User: The target is small ribosomal subunit protein uS11 from Chlamydia felis, possibly just one domain of it: MVKHQTQKKGVKRKQLKNIPSGVVHVKATFNNTIVSITDPAGNVISWASAGKVGYSGSRKSSAFAATVAAQDAAKNAMNSGLKEVEVCLKGTGAGRESAVRALIAAGLVVSVIRDETPVPHNGCRPRKRRRV

The starting design is a 77-residue minibinder: QQQQQQEIEELEKMLKQFEEMQKNMDKNYAKSLKKMGKNPSQKELLRKMQKEDAEELKKNIEFLKKMLKEMKQQQHQ

Predicted structure:
């Protein structure tokens, strides 16, 4: 029985263009980390959320889930030819650095990391350390 | 059904991806360090992240291997 493999490839998702550079937006809250990867014009190429990764059991699940989300988004974007990104970070959640590390380890070249978290005061560490 | 088998296959795929990340980690960090070349504060941040990533990947890989072992044992019960 000979299959027409060339005909029945089914869903051949070759619609995406070669997009060699883009921007990764990491939004890290204490409950979730969202990784969105866009082209230079801002069109979303890929995104993933740590909230969708529902692995049970571990106290480090939020950082682990952020790593998985970032790796998933990065792999999908790299399938579109993405190679180089700027990373924009928003929020102070636990998965923030884990997402960035996953992007780099997955093979995206990070040219700059920007922290765009809204800060009411310049120099977020110096003013008042009452709680720590 | 075979929901558990699909989950095992997904975890095995994830484990292979993390092992590849670990294998290529130093090369991939080097590419980004070279690209950041003129910014010493970002390079220092990245070197710190590389050191932390080595430990985190090792722990994540061990975690995935443990989960797979436990899920495969459940599959036989």
């Amino acid at each position: 029985m000979v299959k027409h493999q060339t005909q029945k490839k089914g869903v051949k998702r070759k619609q995406l263009k070669n997009i060699p550079s883009g921007v990764v937006h990491v939004k890290a809250t204490f409950n979730n980390t969202i990784v969105s990867i866009t082209d230079p014009a801002g069109n979303v190429i890929s995104w993933a959320s740590a909230g969708k990764v529902g692995y049970s059991g571990s106290r480090k699940s939020s950082a682990f889930a952020a790593t998985v989300a970032a790796q998933d988004a990065a792999k999908n974007a790299m399938n579109s030819g993405l190679k180089e990104v700027e990373v924009c970070l928003k929020g102070t959640g636990a998965g923030r650095e884990s997402a960035v590390r996953a992007l780099i380890a997955a093979g995206l070249v990070v040219s700059v990391i920007r922290d765009e978290t809204p800060v009411p005061h310049n120099g977020c560490r110096p003013r008042k350390r009452r709680r720590v | 059904q075979q929901q558990q088998q699909q989950e095992i296959e997904e975890l095995e795929k994830m484990l292979k991806q993390f092992e590849e990340m670990q294998k290529n980690m130093d090369k991939n960090y080097a590419k980004s360090l070279k690209k950041m070349g003129k910014n010493p504060s970002q390079k220092e941040l990245l070197r710190k992240m590389q050191k932390e990533d080595a430990e985190e990947l090792k722990k994540n890989i061990e975690f995935l291997k443990k989960m797979l072992k436990e899920m495969k044992q459940q599959q036989h019960q």

How does it sit?

Advisor: It lays two helices against the target. The first runs from the target's Phe64 and Val68, past Ala105, to the strand around Ile113. The second returns past the target's Arg101 to Phe64 and Tyr55. However believable they look, all structures and binding effects here are predictions, not measurements.

User: The binder's Met21 touches the target's Gln71, Ala102 and Ala105, its Asn28 hydrogen-bonds to the target's Ala105 backbone, and its Met67 meets the target's Tyr55. Does p.Met21His + p.Asn28Met + p.Met67Ile make it stickier?

Advisor: No, it is predicted to be far less sticky, so the start remains the incumbent, the best design so far. His21 keeps only the target's Ala105, Met28 packs without the hydrogen bond, and Ile67 leaves the target's Tyr55. Any of these losses could contribute.

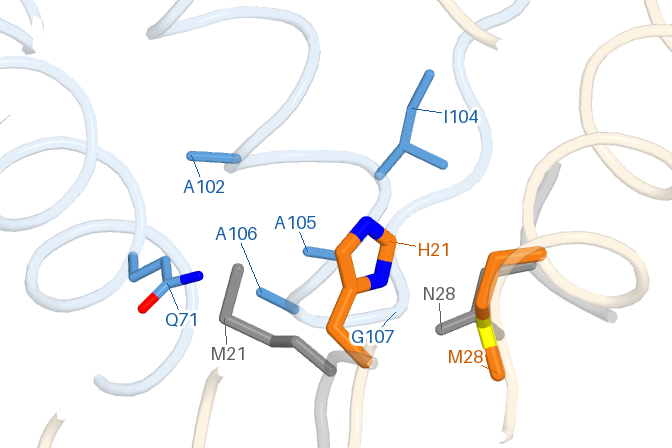
Binder replacements p.Asn28Met and p.Met21His near the target's Gln71, Ala105 and Gly107, with old side chains gray, new ones orange and target residues blue. Each close-up shows one of several predicted models, with close polar atoms joined by dashes; the text goes by what most predictions agree on, which may be fewer bonds.

User: The binder's Glu56 bonds with the target's Ser98 and Arg101. What is the expected effect of p.Met21Lys + p.Glu56Arg + p.Met67Gln, which also removes both methionines just discussed?

Advisor: It is expected to diminish binding greatly. No reliable pose emerges, so the new contacts are unknown. Plausibly, Arg56 repels the target's Arg101 and Lys21 brings charge to a largely nonpolar patch.

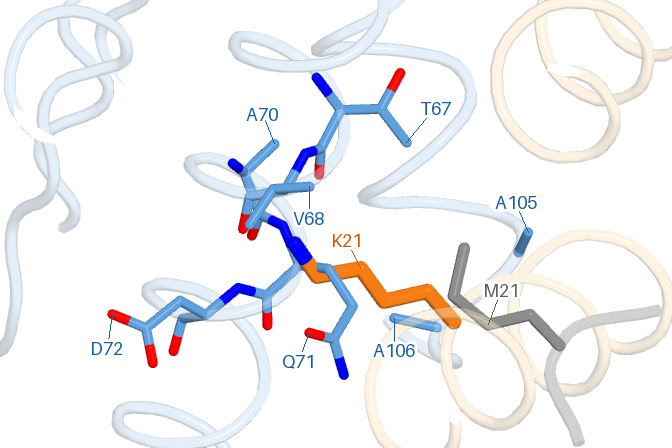
Binder replacement p.Met21Lys, laid onto the earlier design's pose, near the target's Gln71 and Ala105.

User: The binder's Phe18 rests on the target's Phe64 and Thr67, while its Lys31 and Leu46 touch the target's Val109 and Ile104, respectively. Would p.Phe18Leu + p.Lys31Tyr + p.Leu46Phe bind less well than the incumbent?

Advisor: Yes, far less well in the prediction, and its placement is uncertain. Leucine may not fill the space of the ring it replaces, or the new aromatics may crowd the interface.

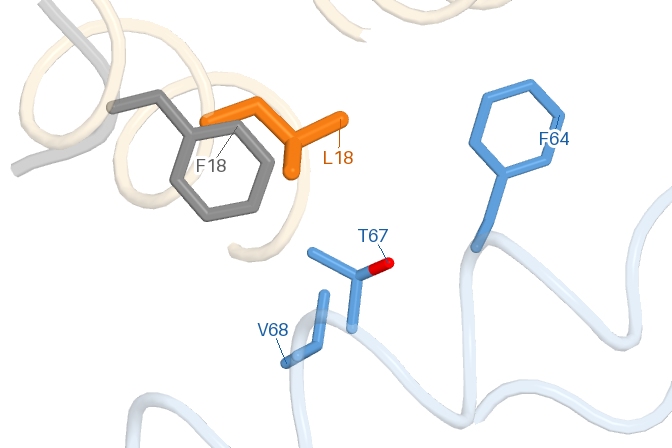
Binder replacement p.Phe18Leu beside the target's Phe64, Thr67 and Val68.

User: The binder's Gln17 lies against the target's Gln71. Does p.Gln17Asp lose affinity?

Advisor: No, it gains predicted affinity and becomes the incumbent. Asp17 still touches the target's Gln71 and adds a salt bridge to its Lys75. As this replacement comes alone, the charge pairing is the likely reason.

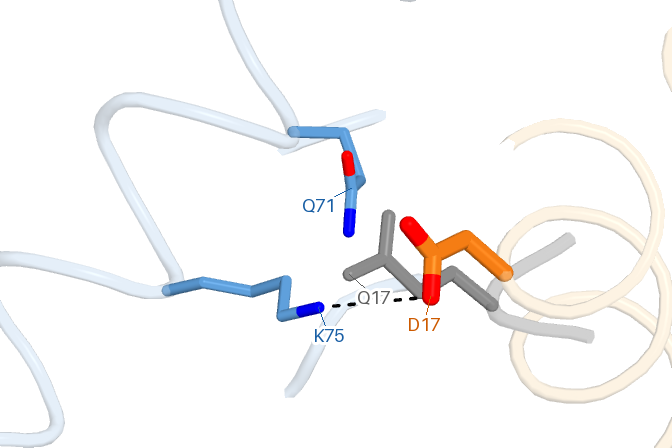
Binder replacement p.Gln17Asp with the target's Gln71 and Lys75.

User: The binder's Met21, Asn28 and Tyr29 cover the target around Ile104 and Ala105. Does p.Met21Thr + p.Asn28Lys + p.Tyr29Gln make it stickier?

Advisor: No, it is modelled as far less sticky, with no trustworthy pose. Like histidine and lysine before it, threonine is more polar than methionine, so position 21 may need a long nonpolar side chain. The accompanying replacements leave that unproven.

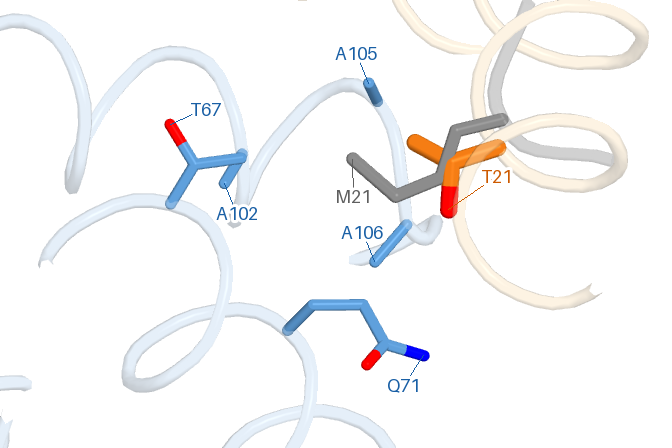
Binder replacement p.Met21Thr, laid onto the earlier design's pose, near the target's Gln71, Ala102 and Ala105.

User: The binder's Phe18 now contacts the target's Phe64, Thr67 and Val68. Its Leu46 meets the target's Ile104, and its Phe63 grazes the target's Ser58 and Phe64. What should p.Phe18Leu + p.Leu46Phe + p.Phe63Asp do?

Advisor: It is expected to diminish binding sharply, again without a dependable pose. Leu18 and Phe46 recur from the third step, which casts suspicion on that pair without separating them.

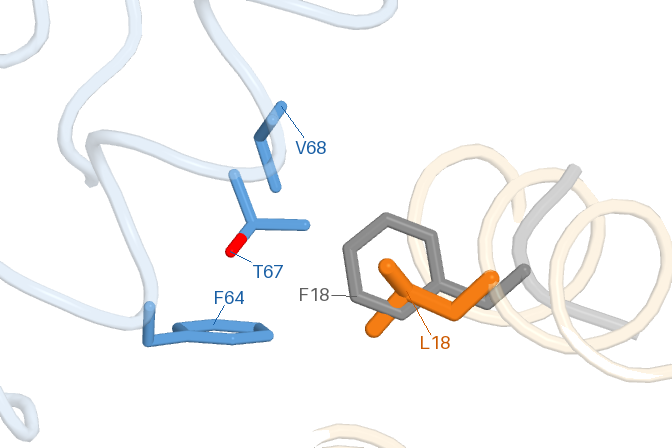
Binder replacement p.Phe18Leu near the target's Phe64, Thr67 and Val68.

User: The binder's Lys35 forms a salt bridge with the target's Glu84 and touches its Val109 and Ser111. The binder's Asp53 meets the target's Arg101, and the binder's Lys59 has no stable contact. Would p.Lys35Arg + p.Asp53Ser + p.Lys59Arg bind less well?

Advisor: No, it is predicted to bind better, and all three carry forward. Each position keeps the contacts it had, while the binder's Ser32 gains packing against the target's Val110. Arginine's broad charged tip may suit the target's Glu84, but the contacts do not clearly explain the gain.

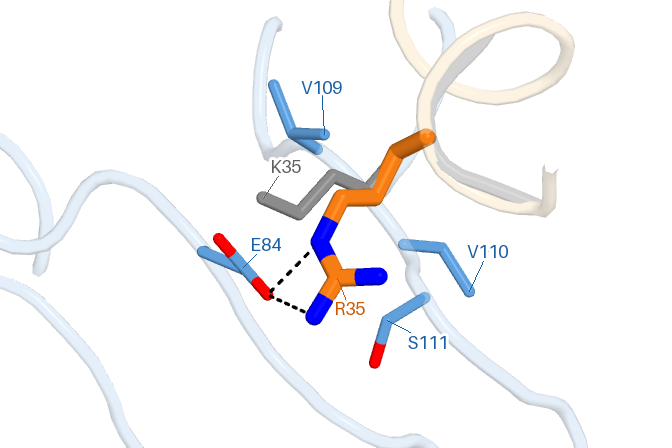
Binder replacement p.Lys35Arg with the target's Glu84, Val109 and Ser111.

User: The binder's Leu64 leans on the target's Phe64. Does p.Leu64Trp lose affinity?

Advisor: Yes, predicted affinity is lost, so leucine stays. Trp64 touches both Tyr55 and Phe64 of the target, but the binder's Leu14 position, still a methionine here, loses Phe64, and its Asp17 and Ser32 lose packing too. The bulky ring probably shifts the first helix.

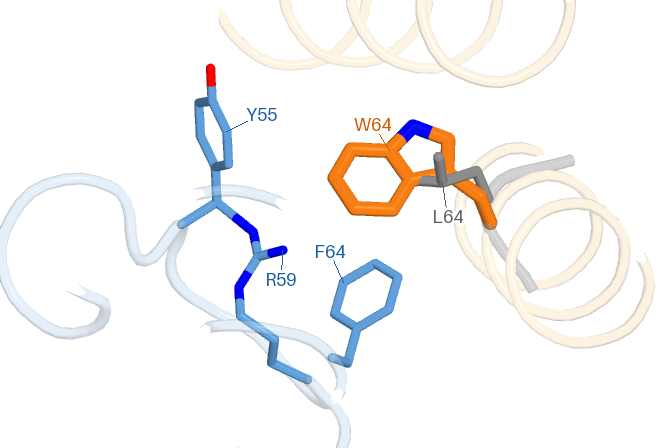
Binder replacement p.Leu64Trp among the target's Tyr55, Arg59 and Phe64.

User: The binder's Phe18 sits by the target's Phe64, its Tyr29 on the target's Ile104, and its Phe63 just within reach of the target's Arg59. Does p.Phe18Val + p.Tyr29Met + p.Phe63Met make it stickier?

Advisor: No, it is computed to be far less sticky. Met29 keeps the target's Ile104 and Met63 reaches the target's Phe64, but Val18 makes no lasting contact. Together with the leucine variants, this suggests that position 18 needs a large side chain.

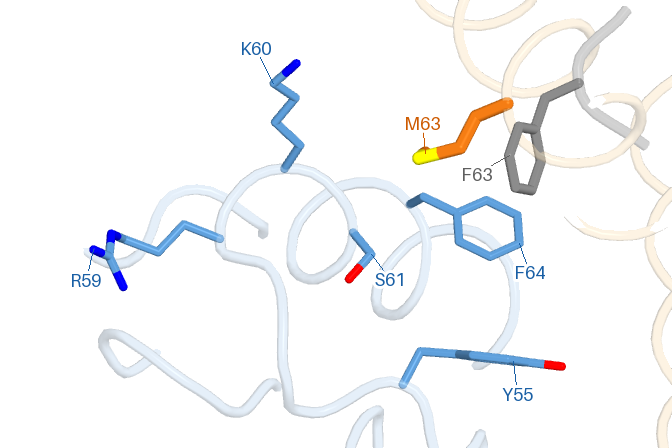
Binder replacement p.Phe63Met near the target's Arg59 and Phe64.

User: The binder's Asp17 pairs with the target's Lys75, its Leu57 brushes the target's Ala105, and its Asn60 touches the target's Phe64. What is expected of p.Asp17Asn + p.Leu57Ile + p.Asn60Val?

Advisor: It is expected to diminish binding. Ile57 and Val60 keep their predecessors' contacts, but Asn17 trades the salt bridge for a hydrogen bond, and the binder's Met14 and Phe18 leave the target's Phe64. Losing the charge is a likely contributor, consistent with the fourth step.

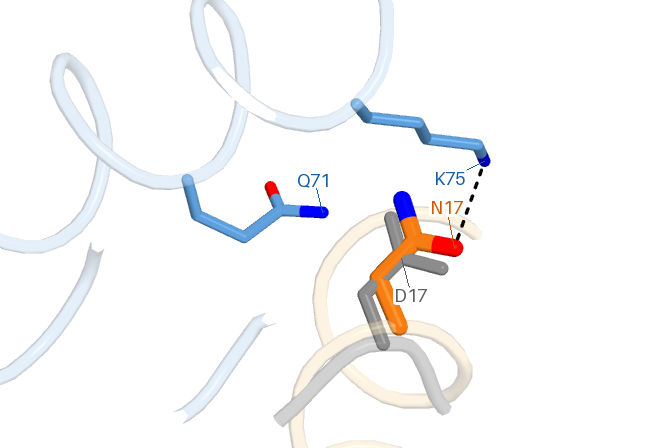
Binder replacement p.Asp17Asn with the target's Gln71 and Lys75.

User: The binder's Met14 touches the target's Phe64 and Val68, its Leu46 meets the target's Ile104, and its Glu55 has no regular partner. Would p.Met14Leu + p.Leu46Val + p.Glu55Val bind less well?

Advisor: No, it would bind better according to the prediction, and it becomes the incumbent. Leu14 keeps only the target's Val68, Val46 skims its Ile104 and Ile113, and Val55 stays clear. The binder's Tyr29 gains a hydrogen bond to the target's Arg101 backbone. Smaller side chains may let the helices settle better, though no single replacement can be credited.

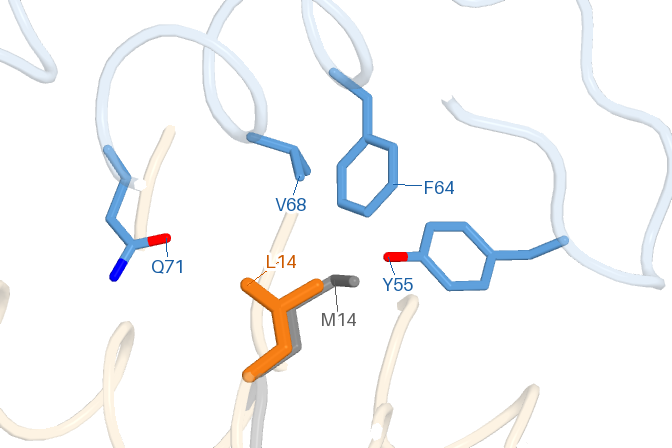
Binder replacement p.Met14Leu near the target's Phe64 and Val68.

User: The binder's Gln4 and Lys38 make no consistent contact, while its Phe63 now lies on the target's Arg59 and Phe64. Does p.Gln4Leu + p.Lys38Gly + p.Phe63His lose affinity?

Advisor: No, predicted affinity is roughly preserved, and the incumbent stays. None of the new residues steadily touches the target, so the binder's Phe63 contacts seem dispensable.

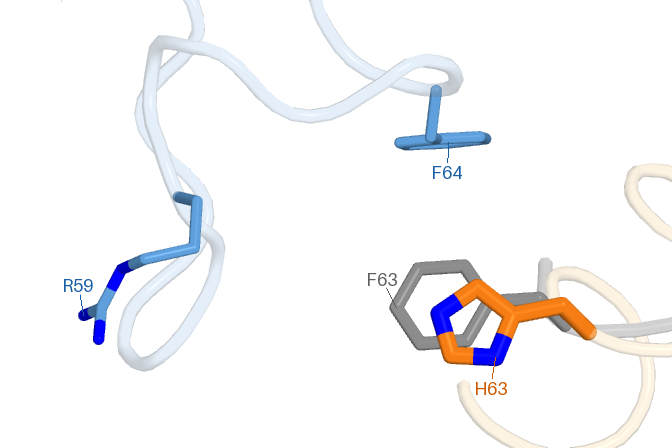
Binder replacement p.Phe63His near the target's Arg59 and Phe64.

User: The binder's Pro40 has no steady partner, its Leu45 touches the target's Ile113, and its Asn60 meets the target's Phe64. Does p.Pro40Glu + p.Leu45Tyr + p.Asn60Asp make it stickier?

Advisor: No, it is predicted to be about equally sticky and is not kept. Glu40 stays clear, Asp60 retains its contact, and Tyr45 adds a hydrogen bond to the target's Glu97. That bond may be worth little, or be offset by the binder's Met21 leaving the target's Ala102.

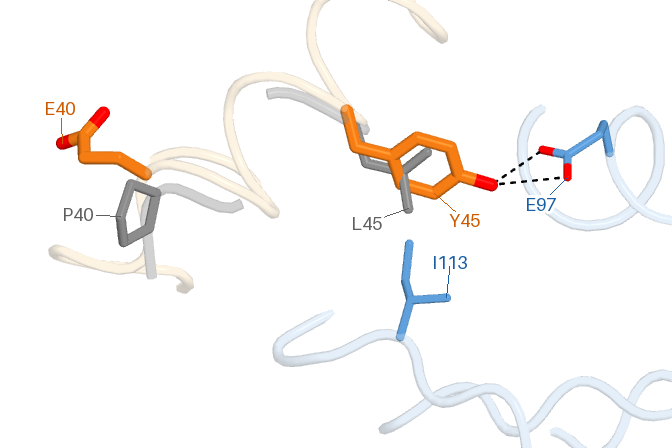
Binder replacements p.Leu45Tyr and p.Pro40Glu with the target's Glu97 and Ile113.

User: The binder's Arg35 pairs with the target's Glu84, its Glu56 with the target's Ser98 and Arg101, and its Leu64 packs against the target's Phe64. What is the expected effect of p.Arg35Lys + p.Glu56Gly + p.Leu64Tyr?

Advisor: It is expected to diminish binding greatly. Lys35 keeps its salt bridge, but Gly56 and Tyr64 both lose hold of the target. Glycine removes the acid and tends to destabilize helices, while tyrosine, like tryptophan, may be too bulky here.

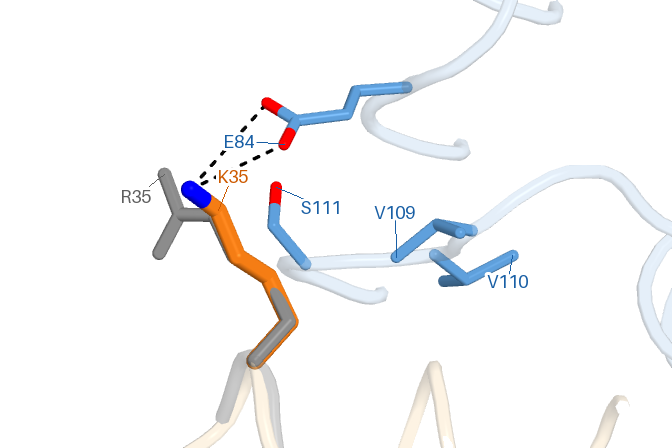
Binder replacement p.Arg35Lys with the target's Glu84, Val109 and Ser111.

User: The binder's Leu11 touches the target's Tyr55, its Arg35 bridges to the target's Glu84, and its Met49 covers the target's Val100 and Arg101. Would p.Leu11Met + p.Arg35Phe + p.Met49Gln bind less well?

Advisor: Yes, less well as modelled. Met11 keeps its contact, but Phe35 cannot form the salt bridge. Gln49 hydrogen-bonds to the target's Arg101 while leaving its Val100, and the binder's Tyr29 loses its backbone bond. The lost charge pair and nonpolar packing probably outweigh the new bond.

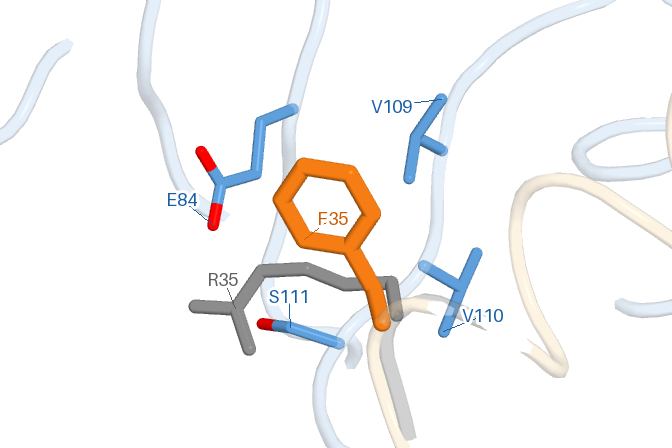
Binder replacement p.Arg35Phe with the target's Glu84, Val109 and Ser111.

User: The binder's Asn28 and Ser32 hydrogen-bond to the target's backbone at Ala105 and Val110, respectively, and its Leu57 grazes that same alanine. Does p.Asn28Glu + p.Ser32His + p.Leu57Ala lose affinity?

Advisor: Yes, much of the predicted affinity is lost. His32 keeps its backbone bond and packs more widely, but Ala57 loses contact and Glu28 forms no hydrogen bond. Asparagine's amide can donate to a backbone carbonyl, which glutamate and methionine side chains cannot, so that loss may matter.

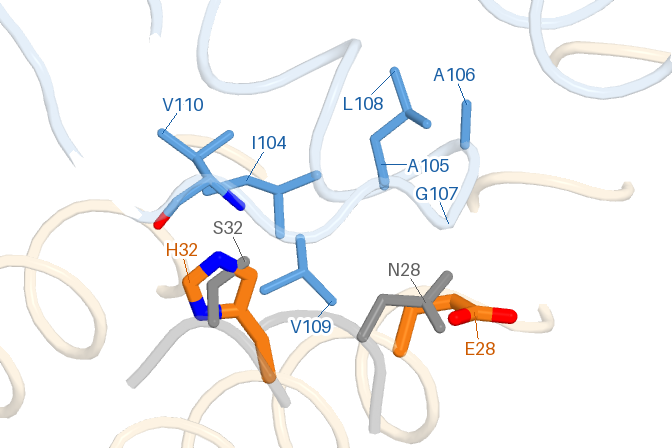
Binder replacements p.Ser32His and p.Asn28Glu along the target's Ala105, Gly107, Val109 and Val110.

User: Which design comes out best overall?

Advisor: The incumbent, carrying p.Met14Leu + p.Gln17Asp + p.Lys35Arg + p.Leu46Val + p.Asp53Ser + p.Glu55Val + p.Lys59Arg. It is predicted to bind far better than the start, with a confidently modelled interface.

Its sequence is: QQQQQQEIEELEKLLKDFEEMQKNMDKNYAKSLKRMGKNPSQKELVRKMQKESAVELKRNIEFLKKMLKEMKQQQHQ

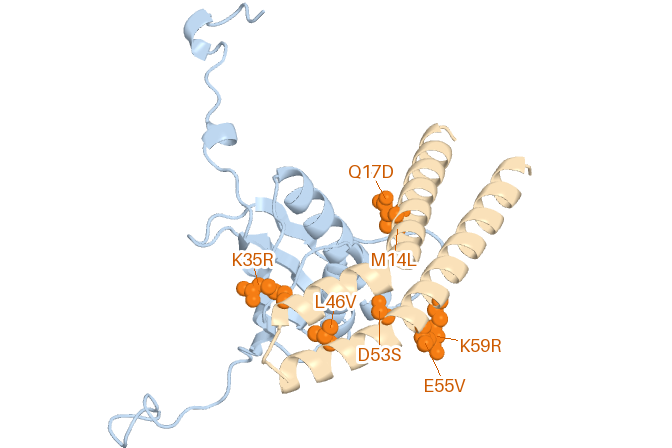
The whole final complex, with the target pale blue, the binder pale orange and side chains that differ from the start as orange spheres.

User: What does this target want from a binder?

Advisor: The predictions favor complementary charges: aspartate at binder position 17 for the target's Lys75, arginine at 35 for its Glu84, and glutamate at 56 for its Arg101. They favor nonpolar packing from the binder's Phe18, Met21, Met49 and Leu64, and bonds to the target's backbone from the binder's Asn28, Tyr29 and Ser32. Binder positions 4, 38, 40, 45 and 63 seem more tolerant.

They disfavor removing those charges, shrinking position 18, making 21 polar, or putting large aromatics at 64 and possibly 46. Only p.Gln17Asp and p.Leu64Trp are isolated, so the other preferences are inferred from combined replacements.